The surface this binder covers is an exposed β-strand, with a tryptophan and two arginines along it and more positive side chains on the helices nearby. It belongs to a zonular occludens toxin domain-containing protein from Pseudomonas aeruginosa.

Target sequence: MLYLRTGLPGAGKTLNAIREIDLEHQPDPDDPTKRLHKDPDNPDLPPRTVYYYGIPDMKLDRLKSKWVEFETPEEWFNLPDGSVIVIDEAQRVFGNDGTRARPEKVTRFETHRHQGLDIHLITQHPSLLCTPVRKLVGWIRRISASTSRRRCTRTSRSRPAT

The starting design, an 84-residue minibinder: NPEPSPDADGLVLYALAEHGGKEHDVELYFTAEEEAFIRRHLSSATRQELFDRNNAEYEKIVGKIKDPRAFLYRRVREFLAEKQ

The two are predicted to dock like this:
């Protein structure tokens, strides 16, 4: 499945994506070959490895699922079958470049289902992605800055991660 | 652009179609109850089926009816009711 996750800067779209995906693929402590949070139709599905790109300062030791950084987002389709893929700032990889070229990184989205891949693209707005990719996006997880403030999330200036 | 809730935090079902040489999109929003149902009770495969159906229906009606969002939302609710 190709998912889009959106929100304005500082809305928490990346942290929300990490939390939701980590919870989905958290191993059951009683049987680590299965997920703690069962899929309704397929309760025996295993936790999957998450391959991520473009997320600085990941705290991998705080995650329950397996997360592996990869360096070649243009070759995402070469990752193992059945992987979960997370690409932050997806417009840097799949943005509008002023051409009508259809490179393999884009055309392979039409067949990603055959590889059992779940792909999460993180960007501020769908319009930042090129049309061929947007046509294949079905589900968007949107995070509003106003909603974050109402959840008592402080809207402070970003602090360096030092 | 049309009638999004700028304060809405949640799940969106998206479709894009071409009509008259222009791209048109539609965003379908869910109540908190509907979102909870989708997250709890719809498998990845079922969410894919709903996307495929919604996109195919949008392609058929884009530029042909006054309120495509309202039409598609009604169809999506029918689909969700079938999955209960």
């Amino acid at each position: 499945m190709l998912y889009l996750r959106t929100g304005l800067p500082g809305a928490g779209k990346t942290l929300n994506a990490i939390r939701e995906i980590d919870l989905e693929h958290q191993p059951d402590p009683d049987d680590p070959t299965k997920r703690l949070h069962k899929d309704p139709d397929n309760p025996d599905l295993p936790p999957r490895t998450v391959y991520y790109y473009g997320i600085p300062d990941m705290k991998l030791d705080r995650l329950k699922s397996k997360w592996v950084e990869f360096e070649t987002p243009e070759e995402w389709f070469n990752l193992p079958d059945g992987s979960v893929i997370v690409i932050d700032e997806a417009q840097r990889v799949f943005g509008n470049d002023g051409t009508r070229a259809r490179p393999e990184k884009v055309t392979r989205f039409e067949t990603h289902r055959h590889q059992g891949l779940d792909i999460h693209l993180i960007t501020q707005h769908p319009s930042l992605l090129c049309t061929p990719v947007r046509k294949l996006v079905g589900w968007i997880r949107r995070i509003s800055a106003s909603t974050s403030r109402r959840r008592c999330t402080r809207t402070s200036r970003s602090r360096p991660a030092t | 652009n049309p009638e999004p809730s700028p304060d809405a935090d949640g799940l969106v079902l998206y479709a894009l179609a071409e009509h008259g040489g222009k791209e048109h999109d539609v965003e379908l929003y869910f109540t908190a109850e509907e979102e909870a149902f989708i997250r709890r009770h719809l498998s990845s495969a079922t969410r894919q089926e709903l996307f495929d159906r919604n996109n195919a229906e949008y392609e058929k009606i884009v530029g042909k009816i006054k309120d495509p969002r309202a039409f598609l939302y009604r169809r999506v609710r029918e689909f969700l009711a079938e999955k209960q």

Every structure here, and every verdict on binding, comes from prediction rather than measurement.

The binder's first strand pairs with the target's, as G10, V12 and Y14 make backbone hydrogen bonds to target R142, I140 and G138. Binder L11, L13, F30, I38, R47 and L50 gather around target W139. Each step mutates the working design, meaning the best binder so far.

Step 1 makes H41→K in helix 1 and A45→S in helix 2. H41 only grazes target P40, and A45 has no consistent partner. The pair is expected to help, and both enter the working design. K41 still grazes P40, while S45 brushes target D41. The binder shifts, but such faint contacts do not explain the gain.

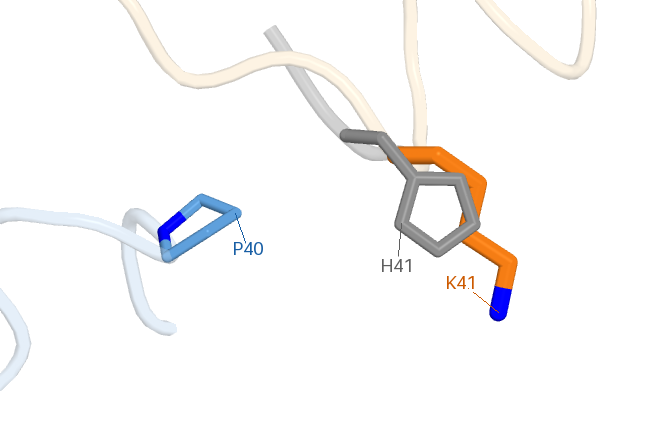
H41→K beside target P40, with the old side chain in gray, the new one in orange and target residues in blue. In every panel, a dashed line is a polar contact in that particular model; the text follows the consensus of the predictions, so the two can differ.

Step 2 combines S5→Y in the opening loop with R39→A in helix 1. S5 has a backbone hydrogen bond to target R142; R39 forms a salt bridge with target E20 but lies near positive target R141. These mutations are expected to hurt. Neither new residue keeps a steady contact and the binder moves, so either lost interaction could be responsible.

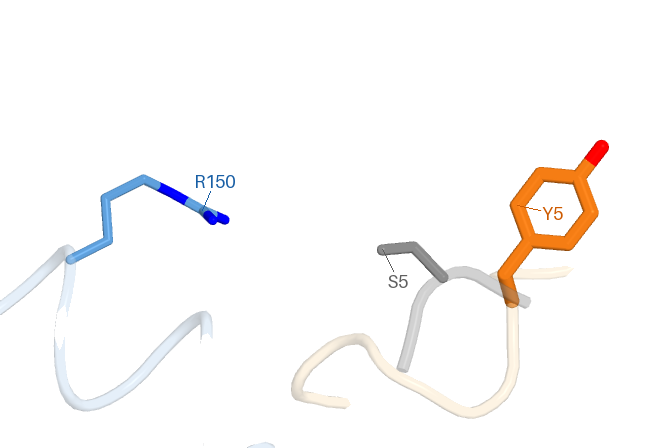
S5→Y, shown with target R150.

Step 3 tries P6→E and R39→E. The loop proline lightly touches target R142, and R39 again lies by target E20 and R141. The change is expected to hurt and is set aside. Yet E6 gains a backbone hydrogen bond to R142, and E39 a salt bridge to R141. The bridge to E20 is gone, but the contacts offer no clear explanation.

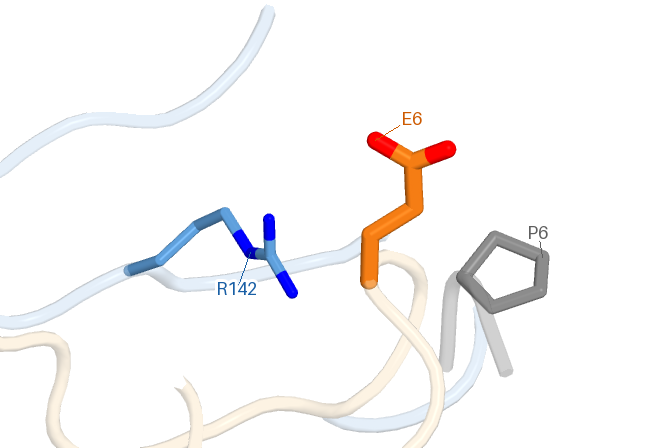
P6→E near target R142, with the old binder laid onto the new pose.

Step 4 brings S5→A, G10→K and L50→M. S5 and G10 both have backbone hydrogen bonds to target R142, and L50, in helix 2, rests against target W139. Together they are expected to hurt badly. The binder can no longer be placed with confidence. A lysine replacing glycine may crowd the paired strands, though the other mutations could share the blame.

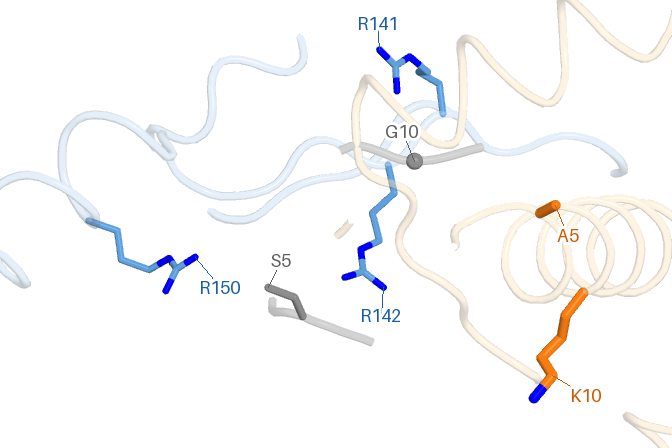
G10→K and S5→A laid onto the earlier pose, with target R141, R142 and R150.

In step 5 the mutations are D9→R and S44→K. D9, just before strand 1, lies against target I143 and hydrogen-bonds to the backbone of target S144. S44, in helix 2, has a backbone hydrogen bond to target D39. This pair is also expected to hurt greatly, and no reliable complex emerges. Added positive charge plausibly suits this arginine-rich surface poorly.

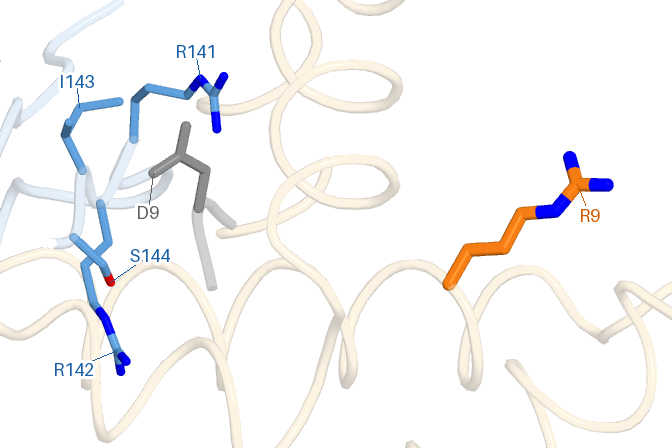
D9→R laid onto the earlier pose, beside target R141 through S144.

Step 6 alters helix 2 with Q48→E and F51→K. Q48 lies against target M1 and R113, and F51 against target M1, V137 and G138. The combination is expected to help and is carried forward. In a shifted pose, E48 keeps both neighbors and adds a salt bridge to R113, while K51 retains only G138. The new charge pair is a likely contributor, although it is not tested alone.

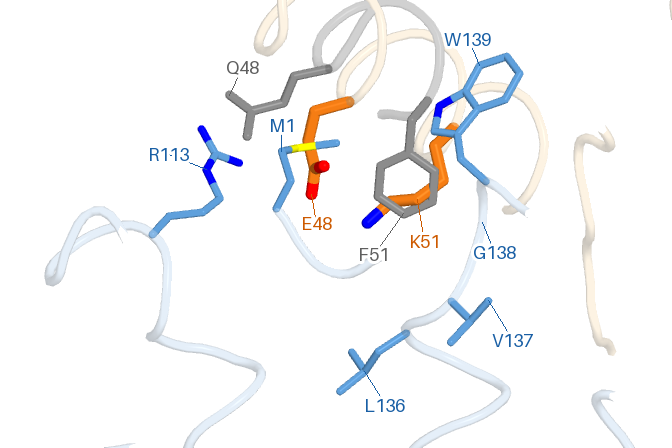
F51→K and Q48→E among target M1, R113 and L136 through W139.

Step 7 introduces E27→F in strand 2, R39→D, and Y73→R in helix 3. E27 skims target H125, P126 and R142, R39 sits near the like charge of target R141, and Y73 has no lasting target contact. The three are expected to help, so the working design takes them all. F27 settles against target P126, D39 bridges to R141, and R73 remains unengaged. Both new contacts look useful, but step 3 made a similar bridge and fared worse, so that bridge alone guarantees nothing.

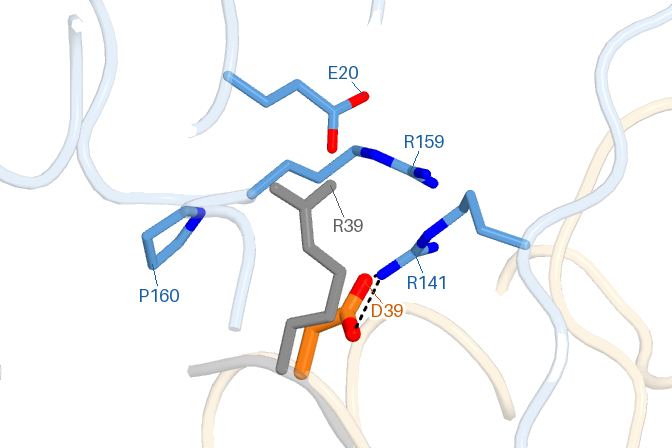
R39→D with target E20, R141, R159 and P160.

Step 8 pairs D9→Q with E35→W. D9 now contacts target S144 and T147, and E35, in helix 1, forms a salt bridge with target R141. Replacing them is expected to hurt severely, leaving no trustworthy placement of the binder. Losing two acids beside a basic strand is one possible cause, and the bulk of tryptophan another.

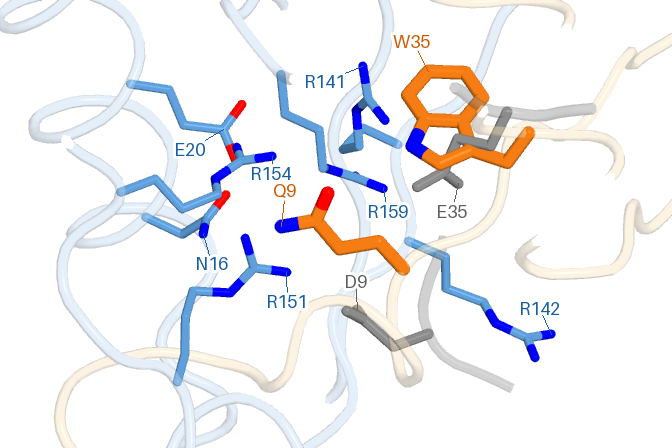
D9→Q and E35→W laid onto the earlier pose, with target residues including E20, R141 and R142.

Step 9 makes L16→F in strand 1 and R40→L in helix 1. L16 nestles against target T131, R134 and K135, whereas R40 has no regular partner on the target. The pair is expected to hurt a great deal. The modelled complex is too uncertain to show which mutation matters, or why.

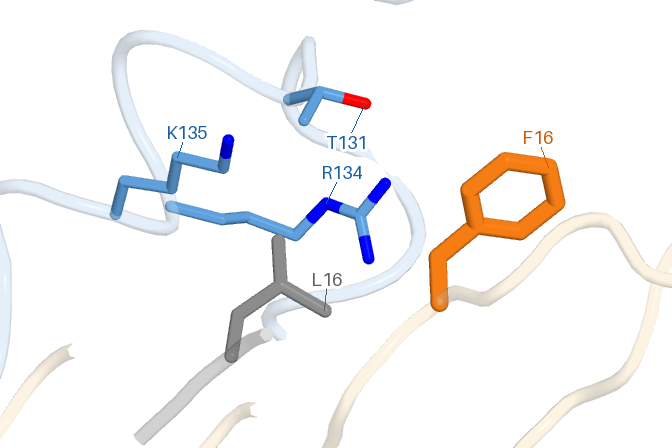
L16→F laid onto the earlier pose, beside target T131, R134 and K135.

Step 10 tests P6→A, R40→N and K51→H. P6 grazes target R142, and R40 is unengaged. K51 touches target G138, hydrogen-bonds to the backbone of target L136 and lies near target R113. This set is expected to hurt considerably. H51 keeps the G138 and L136 contacts, A6 gains a backbone hydrogen bond to R142, and N40 meets target R154. However, the binder shifts, parting its Y14 from packing against G138 and its E18 from target K135, which may outweigh those gains.

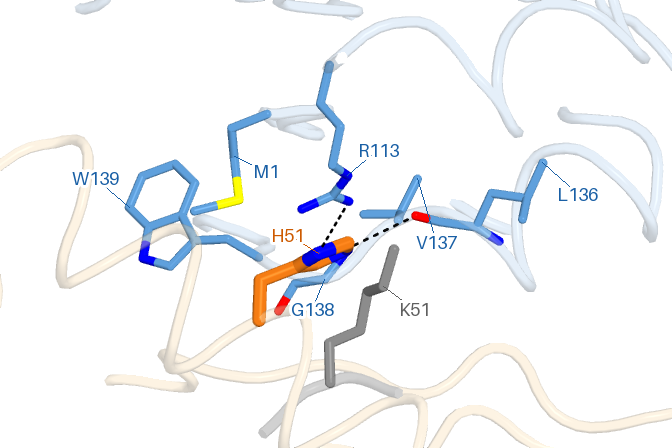
K51→H among target M1, R113 and L136 through W139.

Step 11 combines R40→A with R47→P. R40 has no steady contact, but R47, in helix 2, leans on target M1 and W139 and has a backbone hydrogen bond to the latter. The mutations are expected to hurt sharply, and no dependable pose remains. Proline probably disrupts the helix. Still, every variant replacing R40 has fared much worse, so a role for that arginine cannot be excluded.

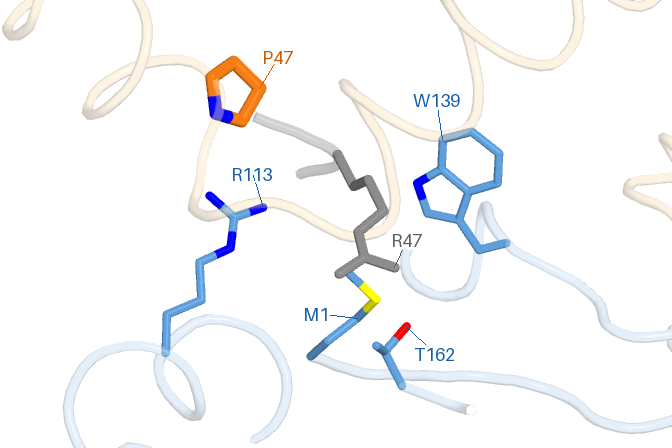
R47→P laid onto the earlier pose, with target M1, R113, W139 and T162.

Step 12 changes strand 1 through L13→M and L16→Y. L13 lies against target G138 and W139, and L16 against target T131, R134 and K135. These two are expected to help, and both are kept. Each retains its partners, while binder Y14 gains target P126 and V137, and binder D25 bridges to R134. Binder E18 loses its bridge to K135, but the overall fit may be better. Evidently position 16 can accommodate a ring, so size alone is unlikely to explain step 9.

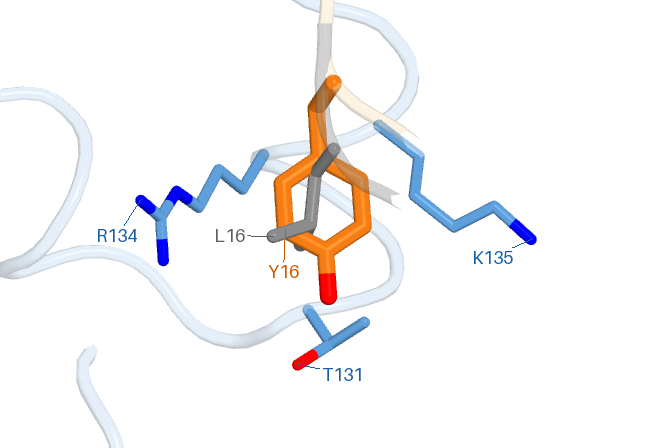
L16→Y beside target T131, R134 and K135.

Step 13 tries E18→M in strand 1 and E48→K. E18 just reaches target T131, while E48 touches target M1 and bridges to target R113. The result is expected to hurt markedly. M18 has no stable contact, and K48 keeps only M1. Putting a positive charge where an acid paired with R113 is a likely cause, consistent with step 6, though binder M13, Y14 and Y16 also lose contacts.

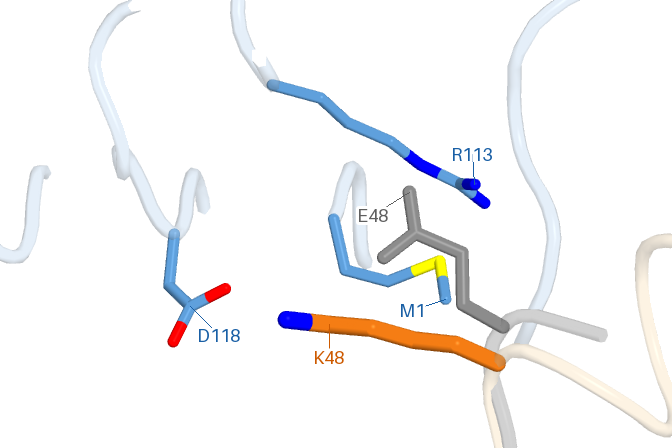
E48→K with target M1, R113 and D118.

Step 14 makes D25→N in strand 2 and L42→F in the loop after helix 1. D25 forms a salt bridge with target R134, and L42 brushes target P40. This pairing is expected to hurt substantially. N25 loses the bridge, F42 reaches target W139, and the binder shifts. Either the missing charge or crowding around the tryptophan could be at fault.

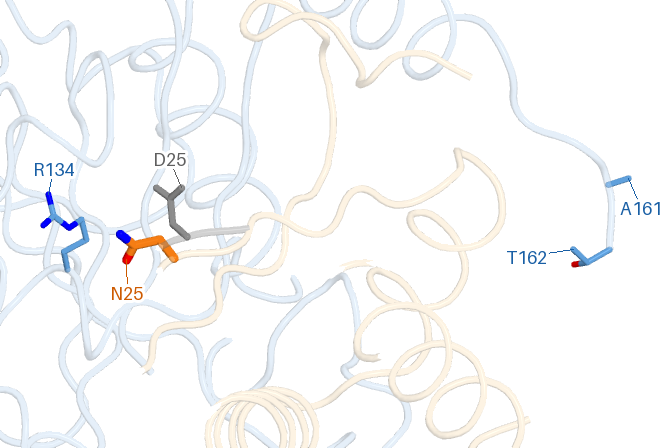
D25→N with target R134, A161 and T162.

Step 15 brings F30→L in strand 2 and T46→I in helix 2. F30 presses against target W139, and T46 makes glancing contact with target D41. Together they are expected to hurt greatly. L30 hardly reaches W139, I46 has no steady partner, and binder S44 loses its backbone hydrogen bond to target D39. The smaller leucine may leave the tryptophan poorly enclosed, although its effect is not isolated.

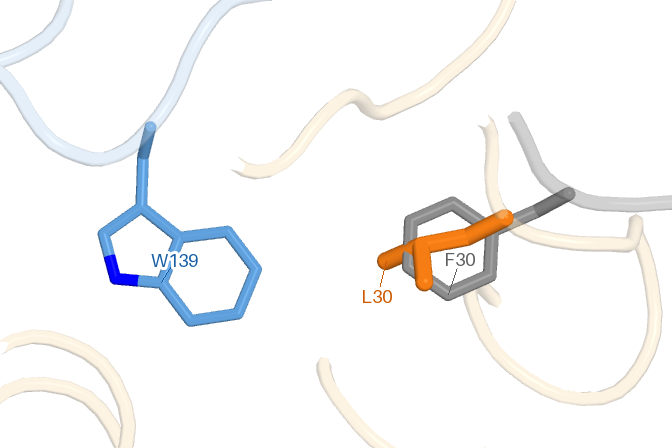
F30→L beside target W139.

The best design is therefore the one from step 12, carrying L13→M, L16→Y, E27→F, R39→D, H41→K, A45→S, Q48→E, F51→K and Y73→R. It is predicted to bind far better than the start, with a confidently modelled interface.

Its sequence: NPEPSPDADGLVMYAYAEHGGKEHDVFLYFTAEEEAFIDRKLSSSTREELKDRNNAEYEKIVGKIKDPRAFLRRRVREFLAEKQ

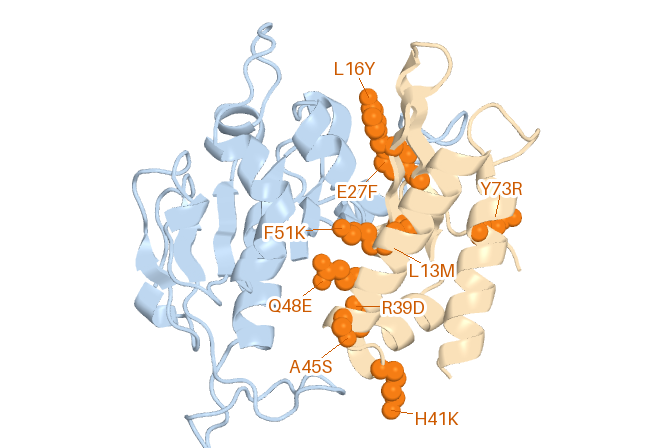
The whole final complex, with the target in pale blue, the binder in pale orange and side chains that differ from the start as orange spheres.

Against this target, the predictions favor a binder strand that pairs through positions 10, 12 and 14 with target R142, I140 and G138. They favor a largely hydrophobic enclosure for target W139, built from binder L11, M13, F30, I38, R47 and L50. Aromatic side chains at binder positions 14, 16 and 27 cover the neighboring patch around target P126, R134 and K135.

Around this core, the predictions favor acids facing the target's arginines: binder D25 for R134, E35 and D39 for R141, and E48 and D52 for R113. Small polar residues at binder positions 9, 43 and 44 add hydrogen bonds. Because mutations always come in groups, the cautions are inferences: avoid removing or reversing those acids, replacing D9 or R40, putting a long side chain at position 10, placing proline in helix 2, or shrinking F30 beside the target's tryptophan.